Supplementary Note: Sequential Side-Chain Edits to a 67-Residue Minibinder for Ribosome-Binding Factor A

The target was ribosome-binding factor A from Candidatus Aminicenantes bacterium.

Target sequence: MAKTRRQERVASLFQEALSEIIRRDLHLVPEAFVTVSGVEMTGDLKVARIYFQIFGQVSPAEILSYLEKRKGFIRRALASKVNLKYNPELIFFLDPRAEHEQKIDQLIEKIKKNESAHN

Starting binder sequence: SDEERFEAALKETMERLRRRGVSDKTIEKFYNIMKENFEELKSIMLKMDPEDFILFLEFIFERARSQ

The predicted pose of the binder on its target:
């Protein structure tokens, strides 16, 4: 199904607002980095599908569980930043492109080895 | 361009690291490695909020030196 211009605009506003909420208002462990990589709205704008990328040597399932426990707070904070007729239900997903997370772990190891080997 | 956006984000990260007391030598090594991996980082940058990407580069730095 093709997305409407309205769905795309709301999804963009949500991604920006959610990024700010995560940066300012959630306390994640320093071993994890969490970012919103995508938002998809239903055509009636009553549901928002939120895709997260999670980086670090952490359990993605545990991080997602933390986000689920904070969903009420996240939904209220989002409503204060983006004014819609109805506050949508939020459904959280892990971004299916997990290969980026593994490649970043490999880059981190490369940096560590480079410091050890060249000093 | 994407290269210019990446360079700007990386320079902002370097400035933040410098303010935190990280040595210029360490920062320069980090800069060179990040530039060498631009193509891998570009695909991630394009899907991130710009401020998130700067913080993400800081996250990479901290993970590499803390472990």
């Amino acid at each position: 199904m093709a997305k409407t211009r309205r769905q795309e605009r709301v999804a963009s506003l949500f991604q920006e607002a959610l990024s700010e909420i995560i940066r300012r208002d959630l306390h994640l462990v320093p071993e994890a980095f969490v970012t919103v990589s995508g938002v998809e709205m239903t055509g009636d704008l009553k549901v928002a599908r939120i895709y997260f990328q999670i980086f670090g040597q952490v359990s993605p399932a545990e991080i997602l569980s933390y986000l689920e426990k904070r969903k009420g707070f996240i939904r209220r904070a989002l409503a204060s930043k983006v004014n819609l007729k109805y506050n949508p239900e939020l459904i959280f997903f892990l971004d299916p492109r997990a290969e980026h997370e593994q490649k970043i772990d490999q880059l981190i190891e490369k940096i560590k080895k480079n410091e050890s080997a060249h000093n | 361009s994407d290269e210019e956006r990446f360079e700007a984000a990386l320079k902002e990260t370097m400035e933040r690291l410098r303010r935190r007391g990280v040595s210029d030598k360490t920062i320069e090594k980090f800069y060179n490695i990040m530039k060498e991996n631009f193509e891998e980082l570009k695909s991630i940058m394009l899907k991130m909020d710009p401020e998130d990407f700067i913080l993400f580069l800081e996250f990479i730095f901290e993970r590499a030196r803390s472990q």

All structures and binding outcomes described here were computed from modeled complexes of target and binder; none was measured.

Round 1. The starting design was the first template, and three edits were made on binder helix 2: p.Phe30Asp, p.Ile33Thr and p.Glu40Asp. Phe30 and Glu40 had made no lasting contact with the target, while Ile33 had rested against target Ile111 and Asn114. The edited design was predicted to bind more tightly, and all three edits were carried forward. Asp30 and Thr33 each hydrogen-bonded to target Asn114, Thr33 also lay against Lys110, and Asp40 formed a salt bridge with Lys103. Polar side chains probably suited this polar, partly basic stretch of the target, although Asp30 also sat near the like charge of Glu115. The three contributions could not be separated.

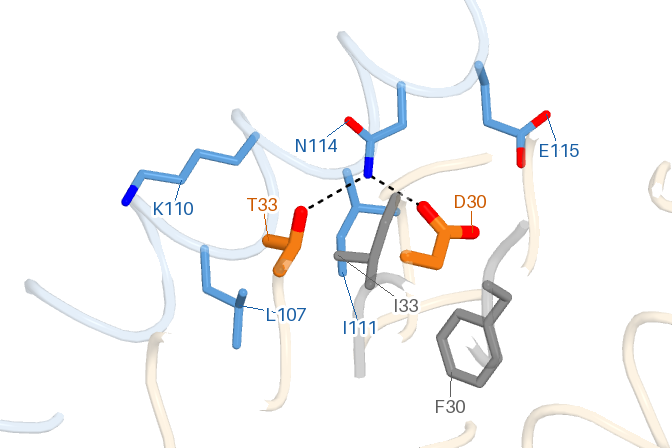
Close-up of p.Ile33Thr and p.Phe30Asp, with old side chains in gray, new ones in orange and target residues, including Lys110, Asn114 and Glu115, in blue. Dashes in these pictures mark polar contacts in a single prediction; only those that persist from model to model count as bonds in the text.

Round 2. Two more helix 2 positions were changed, by p.Lys29Arg and p.Met34Val. In the template, Lys29 lay against target Asn114 and hydrogen-bonded to it through its backbone, and Met34 covered Leu107. This version was predicted to bind more weakly, so the template stood. Arg29 reached Glu115 and His118 as well as Asn114, but Val34 made only slight contact with Leu107 and Ile111, and the Asp40 salt bridge with Lys103 was lost. The shorter Val side chain may have filled the space over Leu107 less well.

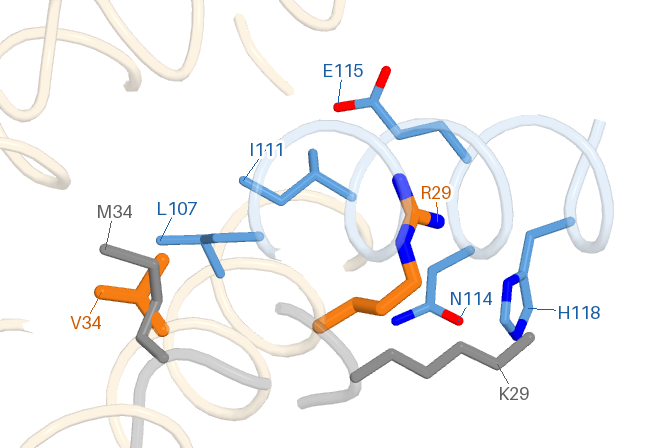
Close-up of p.Lys29Arg and p.Met34Val, with target residues Leu107, Asn114 and His118 among those drawn.

Round 3. The edits were p.Met34Ile and p.Lys47Arg on helix 2 and p.Phe59Leu on helix 3. Met34 touched target Leu107. Lys47 lay against Ser37, paired with Asp95 in a salt bridge and hydrogen-bonded to Gln15 through its backbone. Phe59 covered Glu31, Ala32, Phe33 and Phe55. The combination came out behind in the prediction and was dropped. Ile34 kept Leu107, but Arg47 lost Asp95 and sat close to the like charge of Arg97, while Leu59 kept only Phe33. Leu, smaller and not aromatic, probably covered this patch less completely.

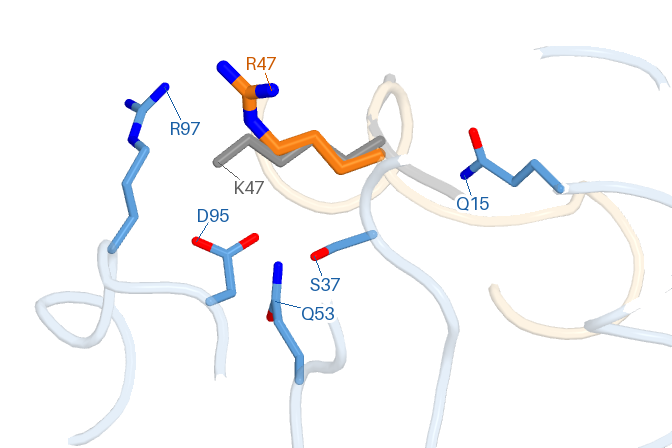
Close-up of p.Lys47Arg, with target residues Gln15, Ser37, Asp95 and Arg97 among those drawn.

Round 4. This round combined p.Thr26Gln on helix 2, p.Met48Phe in the loop between helices 2 and 3, and p.Asp52Gln on helix 3. Thr26 touched target Glu115, Met48 rested on Phe33 and Thr35, and Asp52 held a salt bridge with Arg23 and a hydrogen bond to Thr35. The calculation strongly disfavored the design, and the template was kept. Gln26 added Asn114 to its contacts and Phe48 retained both of its own, but Gln52 made only glancing contact with Ser19, Phe33 and Thr35. An uncharged Gln could not replace the salt bridge with Arg23, a likely part of the loss. Lys47 also lost its listed contacts.

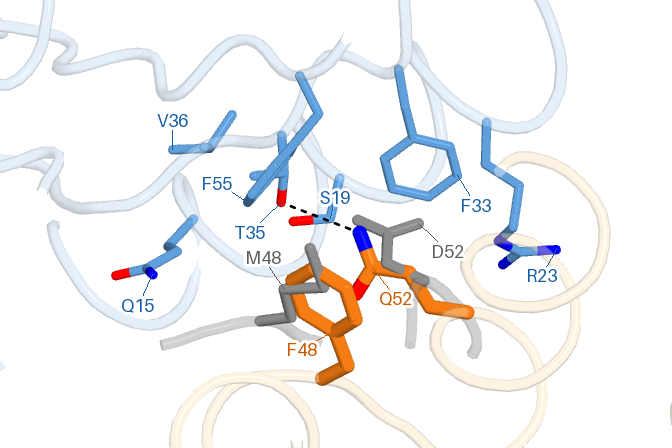
Close-up of p.Met48Phe and p.Asp52Gln, with target residues Ser19, Arg23, Phe33 and Thr35 among those drawn.

Round 5. The edits were p.Thr26Ile, p.Lys47Glu and p.Phe59Leu. The template residues were those already described: Thr26 at target Glu115, Lys47 at Gln15, Ser37 and Asp95, and Phe59 over Glu31, Ala32, Phe33 and Phe55. The result was a far poorer predicted binder, and none of the edits was kept. Glu47 formed a salt bridge with Arg97 and a hydrogen bond to Gln53, Ile26 still touched Glu115, and Leu59 again kept only Phe33. Reversing the charge at 47 gave up the pairing with Asp95, which the new bond to Arg97 apparently did not offset.

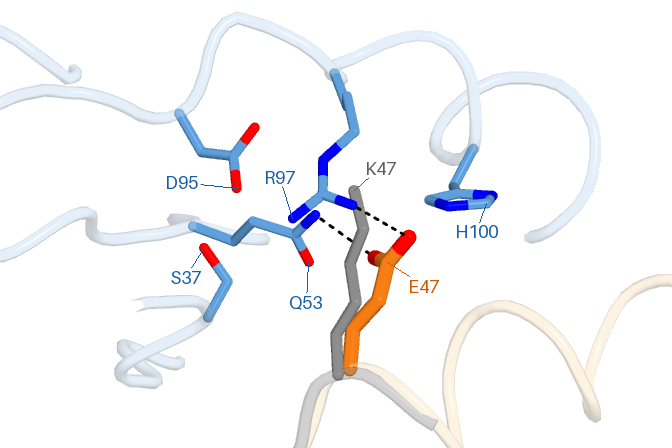
Close-up of p.Lys47Glu, with target residues Gln53, Asp95 and Arg97 among those drawn.

Round 6. Here p.Asp30Glu on helix 2 was joined by p.Asp49Glu in the loop and p.Ile60Arg on helix 3. Asp30 hydrogen-bonded to target Asn114, Asp49 touched Ser19 and formed a salt bridge with Arg23, and Ile60 sat against Ile104 and Ile108. The trio was predicted to bind much more weakly, leaving the template unchanged. Glu30 made no lasting contact, Glu49 lost Arg23 and came near the like charge of Glu16, and Arg60 only grazed Asp105. A charged side chain was probably a poor substitute for Ile against two target isoleucines.

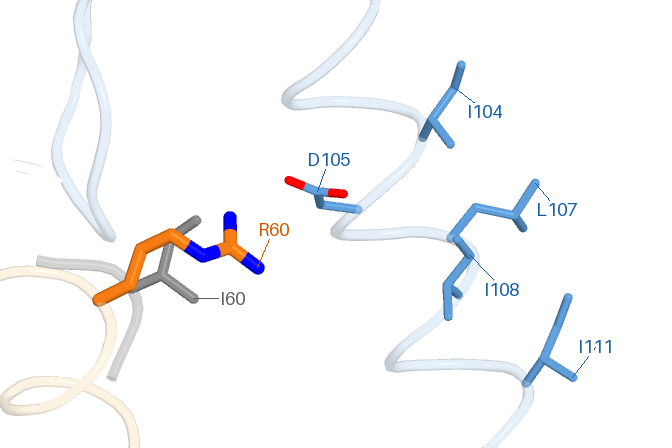
Close-up of p.Ile60Arg, with target residues Ile104, Asp105 and Ile108 among those drawn.

Round 7. The edits were p.Asp30His, p.Met34Asp and p.Phe56Met. Asp30 bonded to target Asn114, Met34 covered Leu107, and Phe56, on helix 3, lay against Phe33, Phe55 and Ile104. This design fell far behind in the prediction, and the template was retained. His30 and Asp34 each made only slight contact with Ile111, whereas Met56 kept all three of its partners. A charged Asp in place of Met34 would be expected to suit nonpolar Leu107 badly; whether the loss of an aromatic ring at 56 also mattered could not be told.

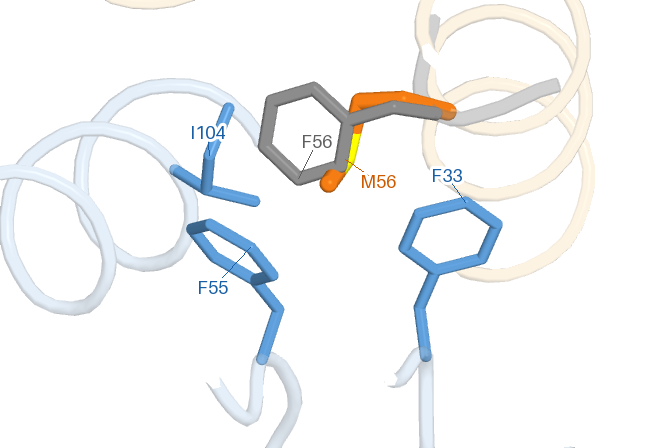
Close-up of p.Phe56Met, with target residues Phe33, Phe55 and Ile104 drawn.

Round 8. Three edits were combined: p.Asp30Phe on helix 2, with p.Leu55Ala and p.Phe59Trp on helix 3. Asp30 bonded to target Asn114, Leu55 lay against Arg23 and Phe33, and Phe59 covered Glu31, Ala32, Phe33 and Phe55. The calculation put the design about level with the template, which therefore stayed in place. Trp59 kept every Phe59 contact, added Gly56 and Ile108, and hydrogen-bonded to the backbone of Pro30. Phe30 made no lasting contact, and Ala55 kept only Phe33. Gains from the larger Trp may have been cancelled by losses elsewhere.

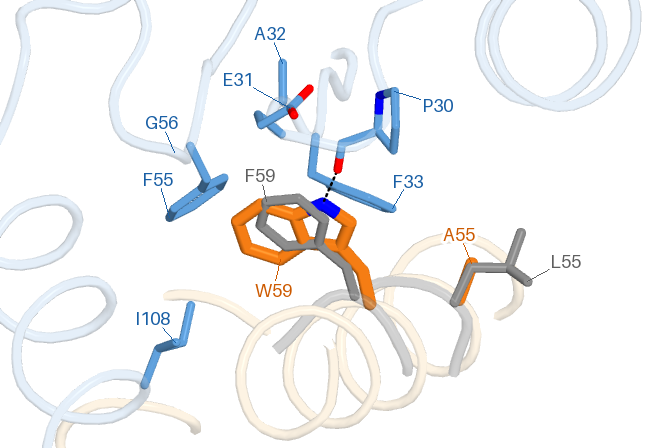
Close-up of p.Phe59Trp and p.Leu55Ala, with target residues Pro30, Phe33, Gly56 and Ile108 among those drawn.

Round 9. All three edits fell on helix 3: p.Asp52Ser, p.Phe61Met and p.Ala64Ile. Asp52 held target Arg23 and Thr35, while Phe61 and Ala64 both rested on Ile111. The edited version was heavily disfavored by the calculation and was not adopted. Ser52 still hydrogen-bonded to Arg23 but lost the salt bridge and Thr35, Met61 had no lasting contact, and Ile64 stayed on Ile111. Loss of the negative charge facing Arg23 was one plausible cause, though not an isolated one.

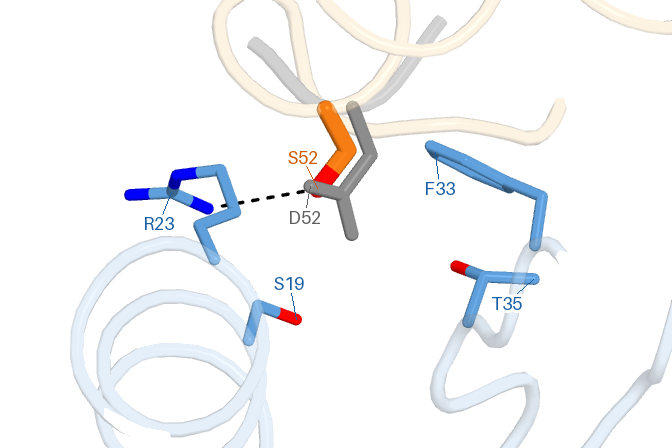
Close-up of p.Asp52Ser, with target residues Ser19, Arg23, Phe33 and Thr35 drawn.

Round 10. The edits were p.Asp40Glu on helix 2, p.Asp49Pro in the loop and p.Asp52Ala on helix 3. Asp40 paired with target Lys103, and Asp49 and Asp52 each formed a salt bridge with Arg23. The combination was a poorer predicted binder, and the template remained as it was. Glu40 touched His100 and Lys103 and hydrogen-bonded to His100, Pro49 lay against Glu16 and Ser19, and Ala52 barely met Phe33. Binder Glu51 lost its own salt bridge with Arg23 as well. With Asp49 and Asp52 both replaced by uncharged residues, Arg23 was probably left without adequate charge pairing.

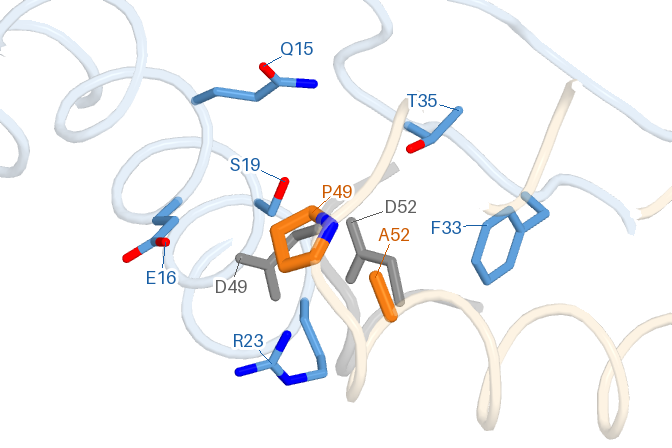
Close-up of p.Asp49Pro and p.Asp52Ala, with target residues Glu16, Ser19, Arg23 and Phe33 among those drawn.

Round 11. Two helix 3 edits were made, p.Phe59Trp and p.Arg65Met. Phe59 again covered target Glu31, Ala32, Phe33 and Phe55; Arg65 had no lasting contact. The pair came out ahead in the prediction, and both edits entered the template. Trp59 kept the old contacts, added Gly56 and Ile108, and hydrogen-bonded to the backbone of Pro30, while Met65 only brushed Glu115. The larger aromatic side chain probably accounted for the broader contact, but the pair was not tested separately.

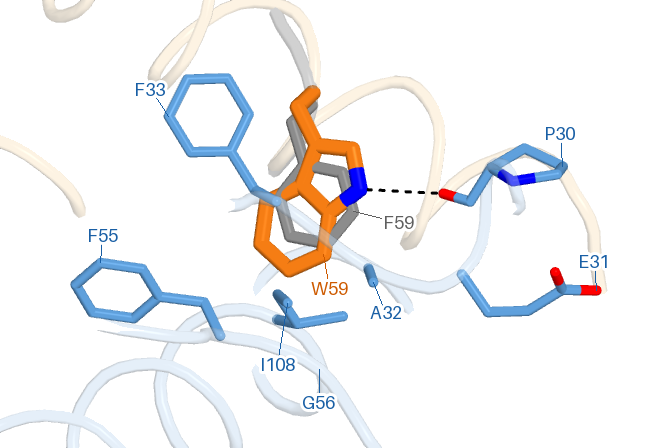
Close-up of p.Phe59Trp, with target residues Pro30, Phe33, Gly56 and Ile108 among those drawn.

Round 12. The new template received p.Glu15Arg on helix 1, p.Lys29Arg on helix 2 and p.Arg63Gln on helix 3. Glu15 touched nothing on the target, Lys29 rested on Asn114, and Arg63 lay against Glu31 and Ile108. The design was predicted to bind more weakly and was set aside. Arg15 remained without contact, Arg29 added His118, and Gln63 kept Ile108 and bonded to the backbone of Pro30 but left Glu31. Asp30 also lost its bond to Asn114, so weakened polar contacts on helix 2 may have contributed.

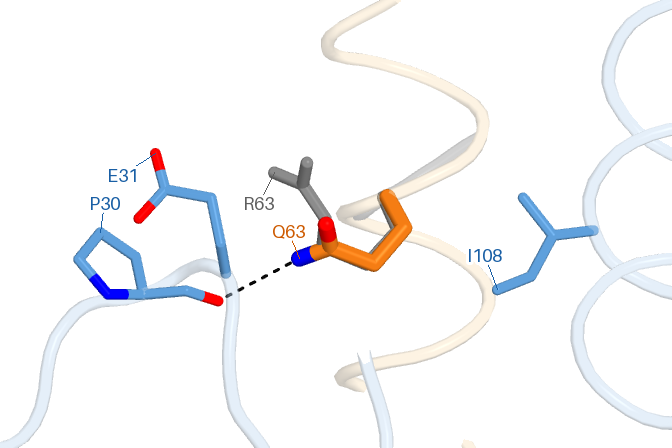
Close-up of p.Arg63Gln, with target residues Pro30, Glu31 and Ile108 drawn.

Round 13. p.Arg63Gln was tried again, this time with p.Leu55Gln. Leu55 covered target Arg23 and Phe33, and Arg63 lay against Glu31 and Ile108. The calculation found no real difference from the template, which was kept. Gln55 retained Phe33 but not Arg23, and Gln63 again exchanged Glu31 for a bond to the Pro30 backbone. That new bond may have offset some of the lost contacts, which included the Glu51 salt bridge with Arg23.

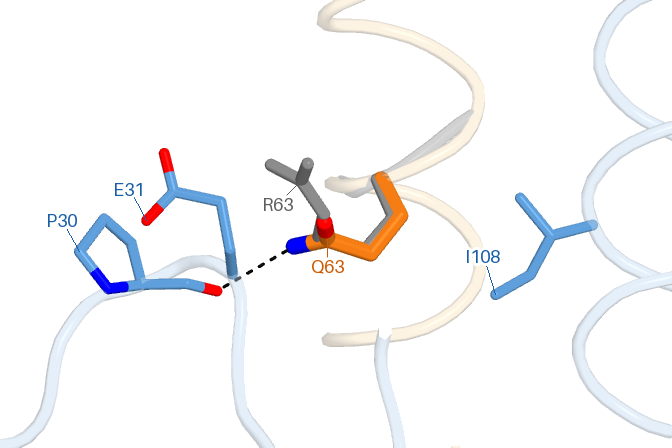
Close-up of p.Arg63Gln in the second pairing, with target residues Pro30, Glu31 and Ile108 drawn.

Round 14. The edits were p.Lys29Arg and p.Asn37Ala on helix 2 and p.Asp52Thr on helix 3. Lys29 rested on target Asn114, Asn37 only skimmed Leu107, and Asp52 hydrogen-bonded to Ser19 and Thr35 and formed a salt bridge with Arg23. The version ranked far behind in the prediction, and the template held. Arg29 added His118 and Ala37 settled against Leu107, but Thr52 kept only a hydrogen bond to Arg23 and contact with Phe33. Being uncharged, Thr could not restore the salt bridge, a probable part of the loss.

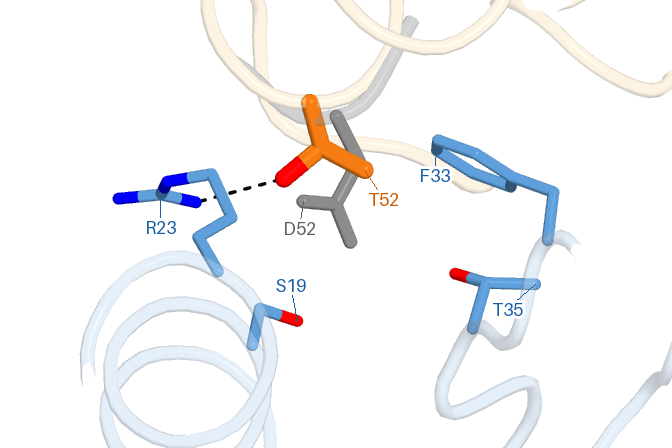
Close-up of p.Asp52Thr, with target residues Ser19, Arg23, Phe33 and Thr35 drawn.

Round 15. This round joined p.Met34Val, p.Lys47Asn and p.Phe61His. Met34 sat on target Leu107, Lys47 on Ser37 and Asp95, and Phe61 on Ile111. The design was disfavored by the calculation, and no edit was carried forward. Val34 made only light contact with Leu107 and Ile111, Asn47 kept its backbone bond to Gln15 but lost Ser37 and Asp95, and His61 had no lasting contact. Shorter, uncharged Asn probably could not replace Lys opposite Asp95.

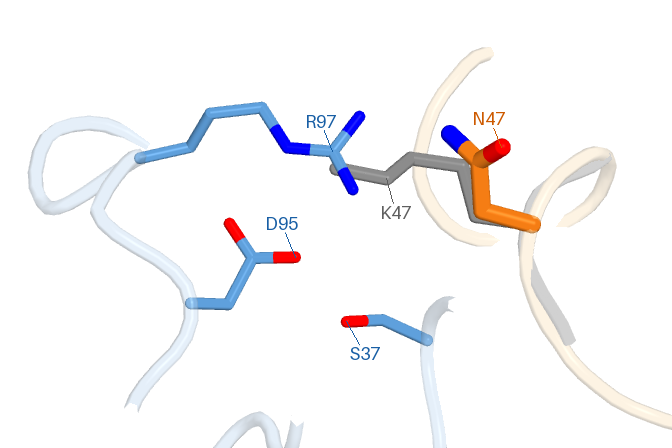
Close-up of p.Lys47Asn, with target residues Ser37, Asp95 and Arg97 drawn.

Round 16. p.Phe56Leu was paired with p.Arg63Gln. Phe56 lay against target Phe33, Phe55 and Ile104, and Arg63 against Glu31 and Ile108. The pair was predicted to bind much more weakly, so the template was unchanged. Leu56 lost Ile104, while Gln63 made the same contacts as before. Because p.Arg63Gln had been part of a level result in round 13, suspicion fell on position 56, where Leu offers no aromatic ring to the two target phenylalanines.

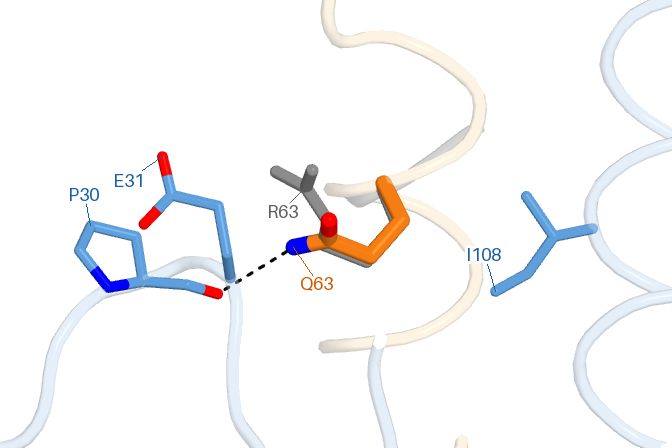
Close-up of p.Arg63Gln, made alongside p.Phe56Leu, with target residues Pro30, Glu31 and Ile108 drawn.

Round 17. The helix 3 edits p.Phe61Leu and p.Arg63Phe were made together. Phe61 rested on target Ile111, and Arg63 on Glu31 and Ile108. The result was a much poorer predicted binder and was discarded. Yet Leu61 still met Ile111, and Phe63 still met Glu31 and Ile108; the only listed loss was contact between binder Ile60 and Ile108. These contacts did not explain so large a drop.

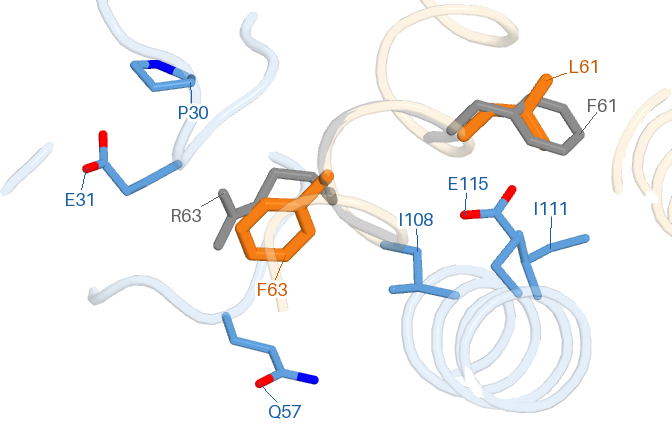
Close-up of p.Arg63Phe and p.Phe61Leu, with target residues Glu31, Ile108 and Ile111 among those drawn.

Round 18. Three edits, p.Asp30Phe, p.Thr33Val and p.Trp59Phe, were applied together. Asp30 and Thr33 both hydrogen-bonded to target Asn114, and Trp59 spanned Glu31, Ala32, Phe33, Phe55, Gly56 and Ile108 with a bond to the Pro30 backbone. The calculation placed this design far behind, and the template survived. Phe30 moved onto Ile111, Val33 met Ile111 and Asn114 without a hydrogen bond, and Phe59 lost Pro30, Gly56 and Ile108. Removing polar groups near Asn114 and shrinking the aromatic at 59 were both likely costs.

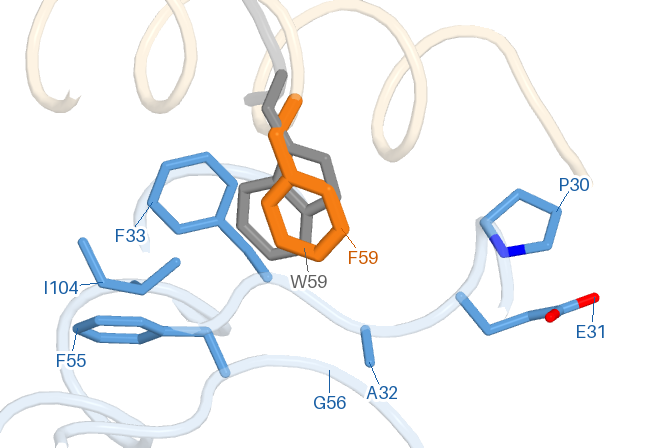
Close-up of p.Trp59Phe, with target residues Pro30, Phe33, Phe55 and Gly56 among those drawn.

Round 19. The edits were p.Thr33Asp on helix 2 and p.Asp52Glu and p.Phe56Tyr on helix 3. Thr33 touched target Lys110 and bonded to Asn114, Asp52 engaged Ser19, Arg23 and Thr35, and Phe56 lay against Phe33, Phe55 and Ile104. This version, too, was predicted to bind far more weakly and was rejected. Asp33 reproduced the Thr33 contacts, but Glu52 kept only contact with Phe33, and Tyr56 lost Ile104. Glu carries the same charge as Asp, so its greater length may have fitted poorly; Lys47 also lost its listed contacts.

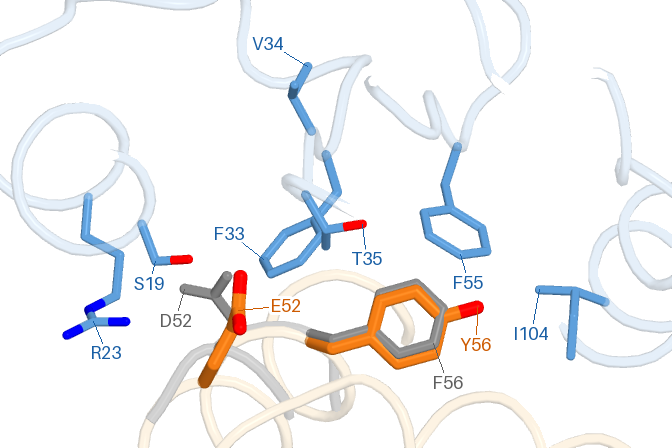
Close-up of p.Asp52Glu and p.Phe56Tyr, with target residues Ser19, Arg23, Thr35 and Ile104 among those drawn.

The best design was therefore the round 11 template, carrying p.Phe30Asp, p.Ile33Thr, p.Glu40Asp, p.Phe59Trp and p.Arg65Met. It was predicted to bind far more tightly than the starting design.

Final binder sequence: SDEERFEAALKETMERLRRRGVSDKTIEKDYNTMKENFEDLKSIMLKMDPEDFILFLEWIFERAMSQ

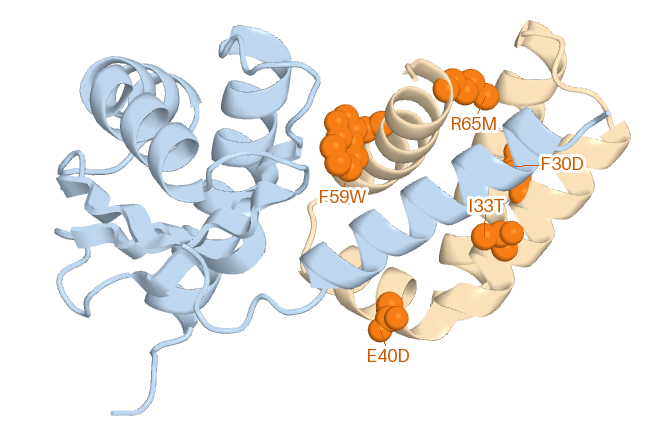
The whole final complex, with the target in pale blue, the binder in pale orange and the side chains that differ from the start as orange spheres.

Overall, the predictions favored a binder with a nonpolar center flanked by matched charges. At position 59, a large aromatic was favored over target Phe33 and Phe55: Trp appeared in one level and one improved design, whereas both designs with Leu fell behind. Phe at 56 and Met at 34 were best left alone, since every design replacing either ranked lower, and Ile60 suited target Ile104 and Ile108 better than Arg appeared to. Asp52 was the favored partner for Arg23; Gln, Ser, Ala, Thr and even Glu all appeared in weaker predicted designs. Lys47 opposite Asp95 followed the same pattern against Arg, Glu and Asn. Near Asn114, Lys110 and Lys103, the predictions favored Asp30, Thr33 and Asp40 as a group. Positions 55 and 63 seemed more tolerant, as Gln at both gave a level result. What to avoid was charge facing the target's nonpolar residues, like charges brought together, and loss of the acidic partners of Arg23. Most of these edits were tested in company, so the lessons for single positions remain provisional.